Substitutions in a minibinder against TrmB

The target is the sugar-specific transcriptional regulator TrmB from Pseudomonadota, possibly a single domain of it. Everything said here about structures, binding and outcomes comes from computational prediction, not from measurement.

Target sequence: MLLQTNSGKRRHVDLLSELINKSKVSILCSGWIKLPGLEDLLPSIDAALARGATVIVYSNLTETKEGVAPALASRTGLTHRMVGRGSRALHTKIYYFETDDAYTAVIGSANITKGGLSTNEELSVVLRGIQGDPVFLELQKYLQTIANMKFV

Starting binder, 63 residues: HDADDADIFDANGANGPYGLSPKEQEYVIELIRLFRQLLQAKDDKEAQEIEDKIDKVLEAMLS

Structure prediction before any mutation:
Amino acid sequence: MLLQTNSGKRRHVDLLSELINKSKVSILCSGWIKLPGLEDLLPSIDAALARGATVIVYSNLTETKEGVAPALASRTGLTHRMVGRGSRALHTKIYYFETDDAYTAVIGSANITKGGLSTNEELSVVLRGIQGDPVFLELQKYLQTIANMKFV
Amino acid sequence: HDADDADIFDANGANGPYGLSPKEQEYVIELIRLFRQLLQAKDDKEAQEIEDKIDKVLEAMLS
């Protein structure tokens, strides 16, 4: 089991950029998204979209800050879904990635903000495995629950 | 060592995620279930109670 922080040489922004760059599927769940944090991931996201990878972003409508929704919407092939007002907000920060037969999940405190990805003290666990293992099955249940939320 | 993270998965395939003992896998599954419960929390009080449980599981995992 690997831990990720922002205190060492490698920060969340470095890990997530690497995972997006090498994955066929990237699912980014962060209730709060600010443009400066998102912009640090956009080069990797754009490269992923250019090679036909799946990129999905989930956020809360009220915490999707200025410029974020237009930036995501302008990217052909990117799916951005926002949980609306009055719905249960996304509290967990989960970043989920698939390669051929494997998966990686990064689960912790870091939002897609400059603070969450780079400058704040944050902690995440990094889970890796083969698709179909027990943790994968629980992750799929969690991701399906997000996918079934009420979006705007 | 990015290669080390990638190369341990076959040694632990029968036990789930790579590099996890059975006990660590148990904690991780509990965390994922709690995160799912958090999505379905009825109000902020219930959400905070679930977050407190998550913090305790993380503390136990890292001790």

The binder lays its first helix along the target helix that runs through P134 to I146. Binder V28, I29, I32, F35 and L39 form a hydrophobic face, flanked by R33, which makes a salt bridge with target E138, and R36, which lies against target K141, Y142 and T145. In the preceding loop, binder Y18 forms a backbone hydrogen bond with target R128. Binder A41, D43 and D44 gather around target R88, and M61 in the second helix meets target M1. Each step is compared with the baseline, the best design so far.

Step 1, D43E, leaves the ranking about level. In the loop between the binder's helices, D43 hydrogen-bonds through its backbone to target R88, whereas the longer E43 only grazes that residue. The pose shifts and binder A41 also loses R88, so these contacts appear dispensable. The baseline stays.

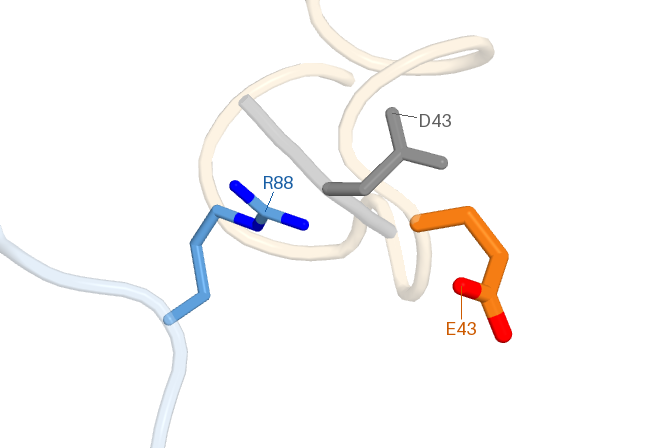
D43E beside target R88, with the old side chain in gray, the new one in orange and target residues in blue. The close-ups each come from a single predicted structure, whose polar contacts are dashed; a bond that most other predictions lack is treated as absent in the text.

Step 2, A6S, has a neutral predicted effect. Neither alanine nor the more polar serine makes a lasting target contact from this loop position. The pose moves and binder I8 picks up target L2, without evident benefit, and A6 is retained.

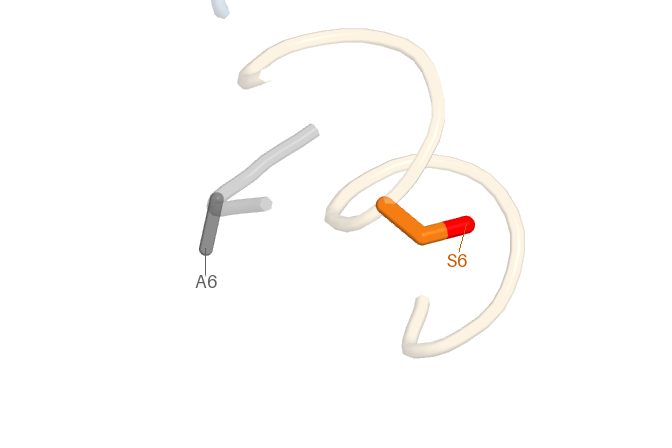
A6S, with the old binder laid onto the new pose and no target residue near enough to draw.

In step 3, Y18H performs much like the baseline. The loop tyrosine rests against target R128 and G129 and makes the backbone hydrogen bond to R128. In a shifted pose, the smaller histidine keeps only G129. The bond seems to matter little to the ranking, and the substitution is not adopted.

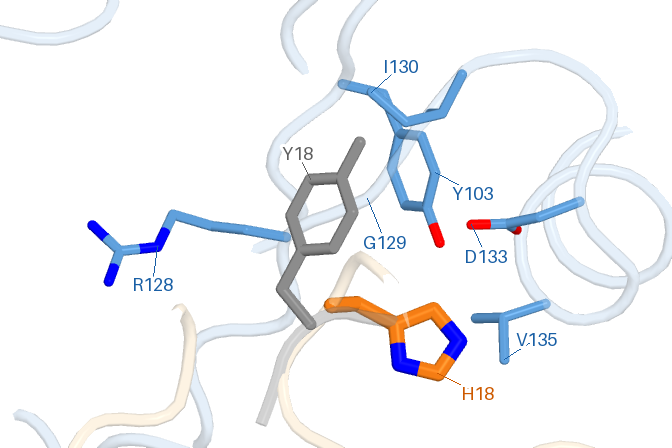
Y18H near target R128, G129, I130 and V135.

Step 4, I32E, ranks far lower. I32 sits in the middle of the first helix's hydrophobic face, against target E138 and L139, and with glutamate there the complex cannot be placed reliably. The likely cost is burying a negative charge beside a leucine and another glutamate while giving up nonpolar contact. I32 stays.

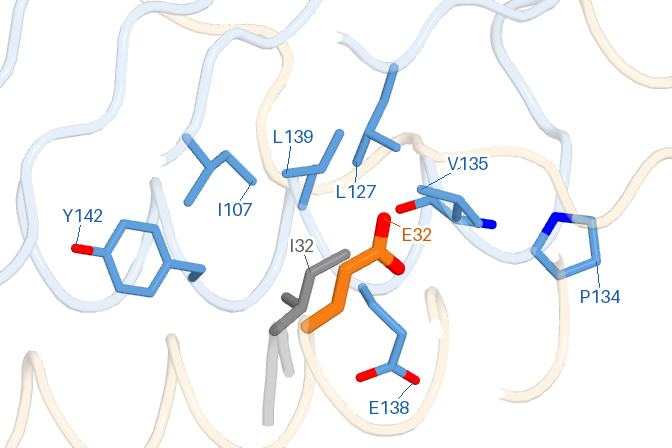
I32E laid onto the earlier design's pose, near target L127, E138, L139 and Y142.

Step 5, P17E, makes no appreciable difference. The loop proline touches target V135, but the glutamate finds no stable partner. The pose shifts and binder A41 leaves target R88. The proline's contact looks peripheral, though with nothing gained the baseline is unchanged.

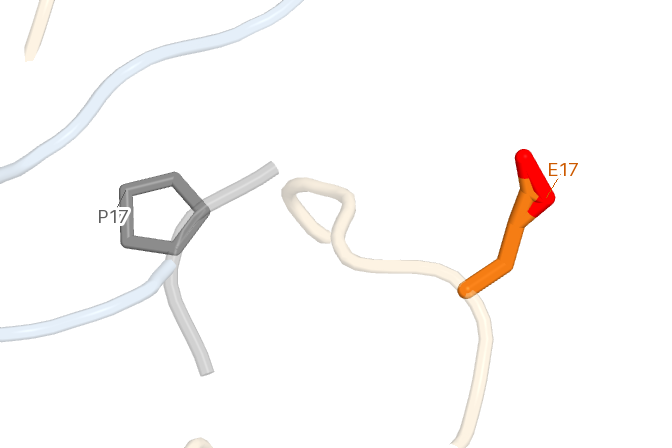
P17E, with the old binder laid onto the new pose and no target residue within drawing range.

For step 6, R36I, the predicted effect is negative. From the first helix, R36 stretches along target K141, Y142 and T145, while the isoleucine variant has no dependable binding pose. Arginine can offer its aliphatic stem to these residues and leave its charge in water, which a short, branched side chain probably cannot imitate. R36 is kept.

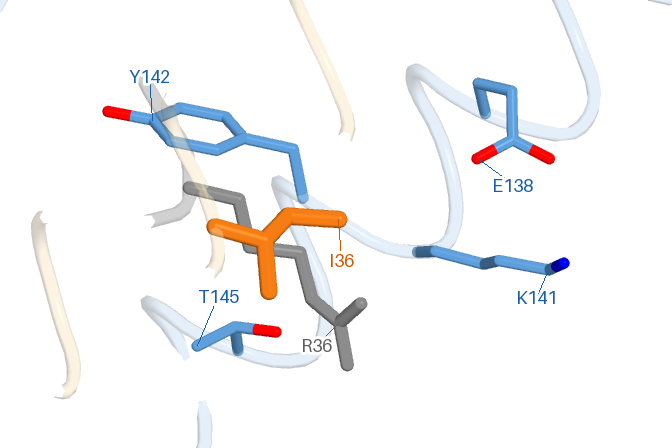
R36I with target E138, K141, Y142 and T145.

Step 7, M61R, underperforms in silico. Near the end of the second helix, M61 lies against target M1, and with arginine the prediction no longer settles on a trustworthy arrangement. Both side chains are long and flexible, so the charge is the likelier problem on this nonpolar patch. Methionine remains.

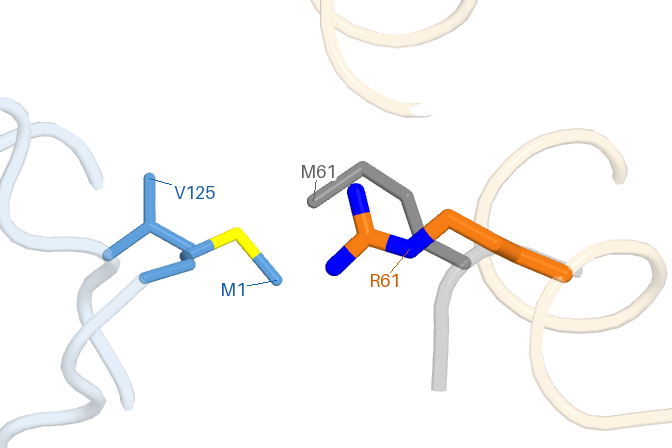
M61R laid onto the earlier design's pose, beside target M1 and V125.

Step 8, R33Q, ranks about the same. On the first helix, glutamine trades the salt bridge with target E138 for a hydrogen bond and still rests against that residue. The pose shifts, and binder A41 loses target R88. A neutral polar partner seems to serve E138 about as well as a positive one, and R33 stays.

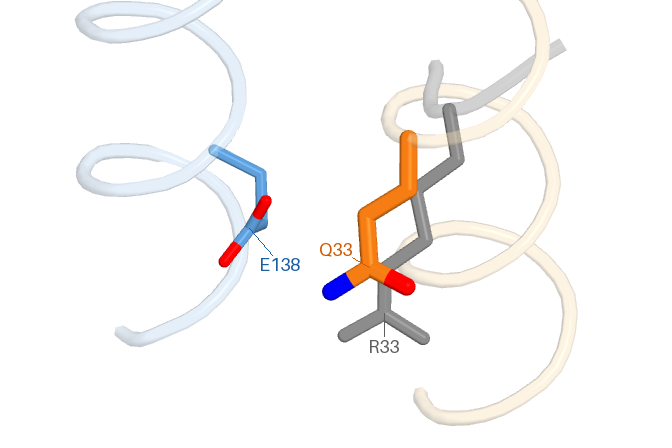
R33Q next to target E138.

With step 9, A47Y, the ranking holds steady. A47, in the second helix, only brushes target R88, while the tyrosine ring reaches both R88 and H91 in a shifted pose. Added contact at this edge brings no predicted advantage, so it is not carried forward.

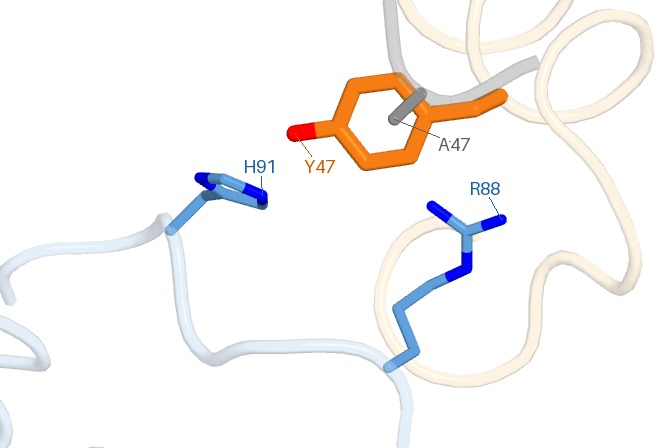
A47Y with target R88 and H91.

Step 10, L58F, outperforms the baseline by a wide margin in silico. L58, in the second helix, has no persistent target contact, and F58 just reaches target V125. Elsewhere, binder L39 gains target M149 and binder A41 loses target R88. So light a touch hardly explains so large a gain. The ring may fill space between the binder's helices and the target strand, steadying the hydrophobic face, but that is an inference. L58F enters the baseline.

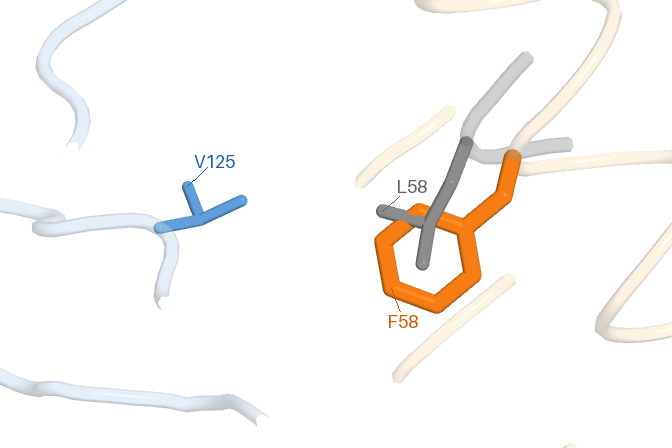
L58F beside target V125.

Step 11, Q25R, ranks lower than this new baseline. Early in the first helix, Q25 sits against target P134, whereas arginine loses that contact and only skims V135. A longer, charged side chain may fit poorly at this nonpolar end of the target helix. Q25 is retained.

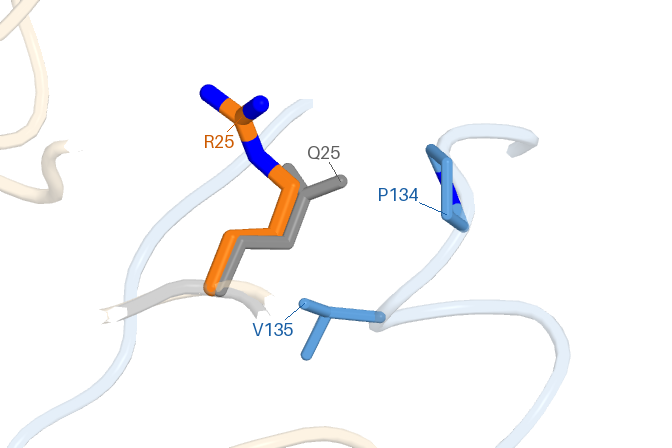
Q25R near target P134 and V135.

The predicted effect of step 12, I29L, is negligible. Both isomers reach target P134, V135 and E138 from the first helix. The site appears indifferent to where a hydrophobic side chain of this size branches, and the baseline keeps I29.

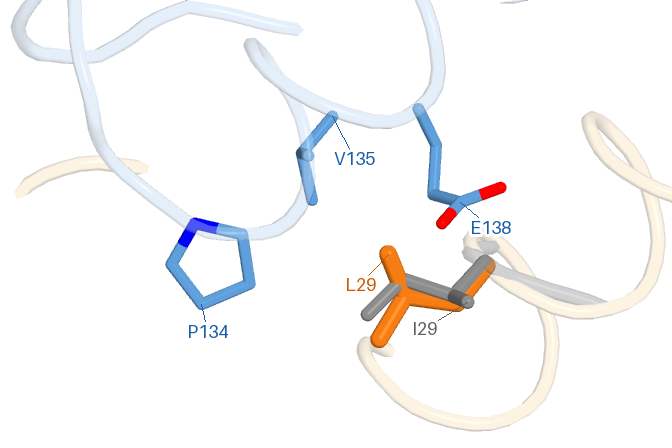
I29L with target P134, V135 and E138.

Step 13, L39F, has a strongly negative predicted effect. Toward the end of the first helix, L39 nestles among target Y142, T145, I146 and M149. With phenylalanine, no reliable complex emerges. The ring is still hydrophobic, so its bulk and flat shape are the probable misfit. L39 stays.

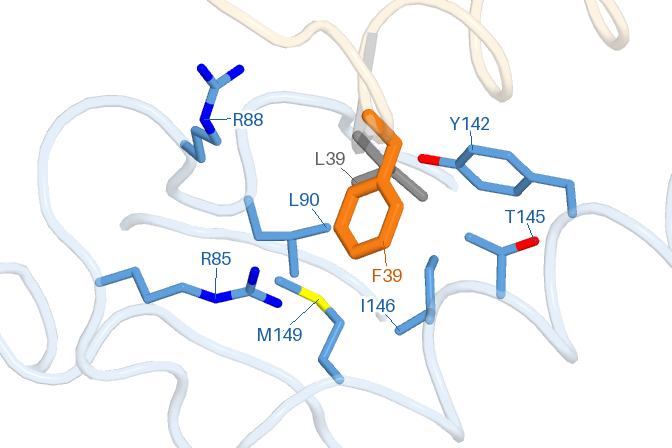
L39F among target L90, Y142, T145, I146 and M149.

Step 14, F35L, ranks higher. In the baseline, F35 on the first helix meets target T92, I107 and Y142, and leucine keeps those same partners. The pose shifts: binder L38 gains target H91, binder I29 loses target V135, and the salt bridge between binder D44 and target R88 disappears. The smaller side chain may let the helix seat more comfortably, though the contacts alone do not establish this. F35L joins L58F in the baseline.

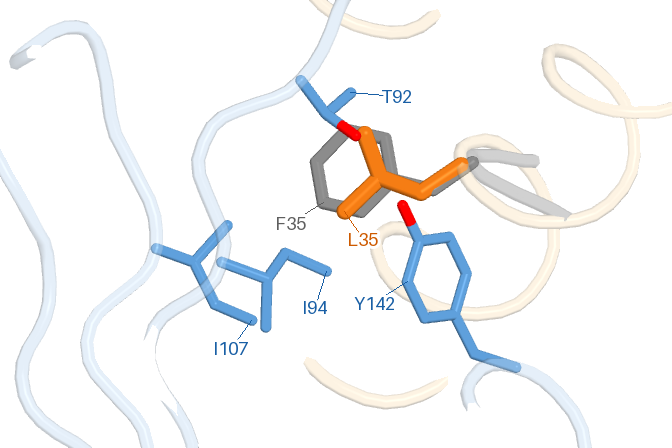
F35L with target T92, I94, I107 and Y142.

In step 15, L39V underperforms in silico. Leucine now contacts target Y142, T145 and I146. Valine keeps these and adds M149, and binder D44 regains its salt bridge with target R88, so the contacts do not account for the drop. Valine may fill the site less snugly, and it is less favorable in a helix. Taken with L39F, this suggests a site suited to leucine's size and shape, and L39 is kept.

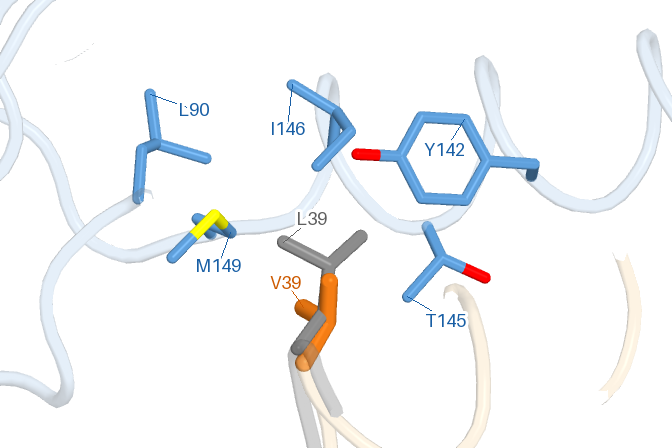
L39V among target L90, Y142, T145, I146 and M149.

Step 16, F9M, ranks on a par with the baseline. Neither the aromatic ring nor the flexible methionine holds a target contact from the binder's N-terminal loop, which fits the lack of effect. F9 remains.

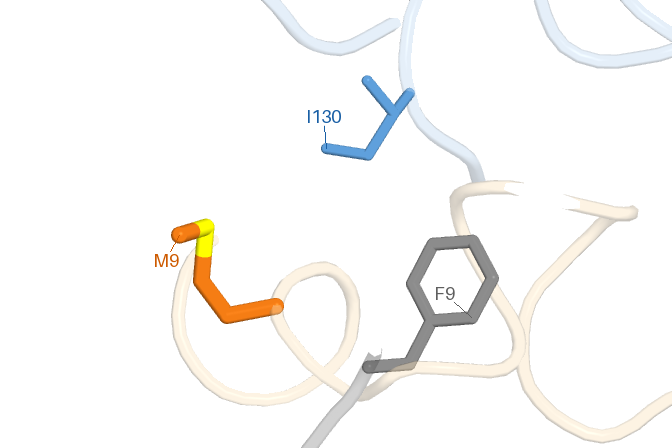
F9M near target I130, with the old binder laid onto the new pose.

Step 17, D2L, is likewise neutral in silico. Exchanging a charge for a hydrophobic side chain at the start of that loop creates no consistent target contact there. The pose shifts and binder I8 meets target L15, but the substitution is not taken up.

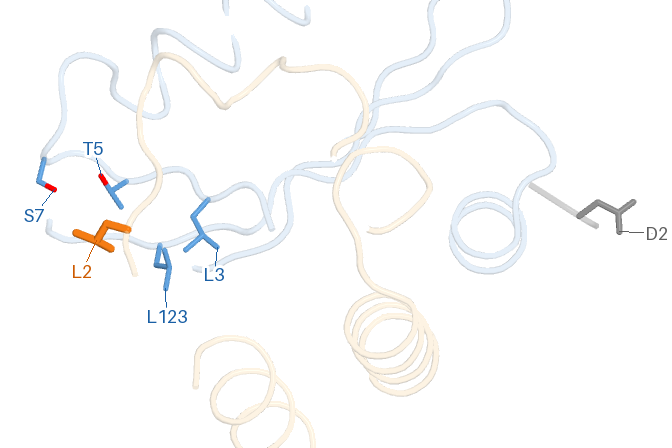
D2L near target L3, T5, S7 and L123, with the old binder laid onto the new pose.

The best design overall is the one from step 14, F35L+L58F. It ranks far higher than the start, and its interface is predicted with confidence.

Final binder: HDADDADIFDANGANGPYGLSPKEQEYVIELIRLLRQLLQAKDDKEAQEIEDKIDKVFEAMLS

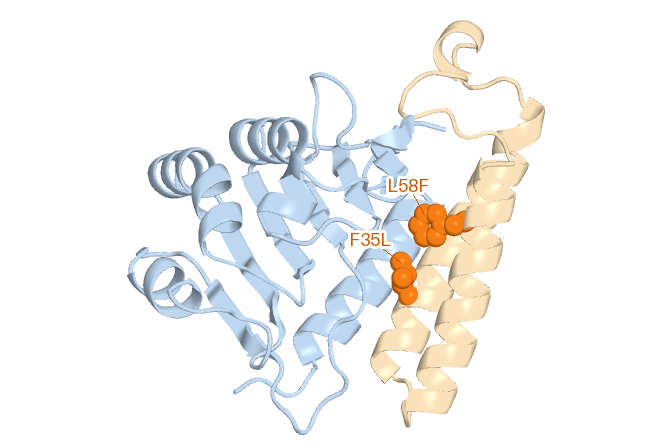
The whole final complex, with the target in pale blue, the binder in pale orange and the side chains changed by F35L+L58F as orange spheres.

Against this target, the predictions favor a helix with a closely fitted hydrophobic face. Binder I32 meets target E138 and L139, and a negative charge there is to be avoided. Leucine is preferred to phenylalanine at binder position 35, against target T92, I107 and Y142, and to both phenylalanine and valine at 39, against target Y142, T145 and I146. Position 29 accepts isoleucine or leucine. Along the flanks, the predictions favor the long R36 over isoleucine, allow arginine or glutamine at 33 opposite target E138, and prefer glutamine to arginine at 25.

On the second helix, the predictions favor the aromatic F58 and an uncharged M61, which in the final model cover the nonpolar patch at target V125 and M1. The substitutions tried in the N-terminal loop and around target R88 change little. Predicted binding depends most on the size and shape of the side chains along the central face, and on keeping charge away from the nonpolar contacts.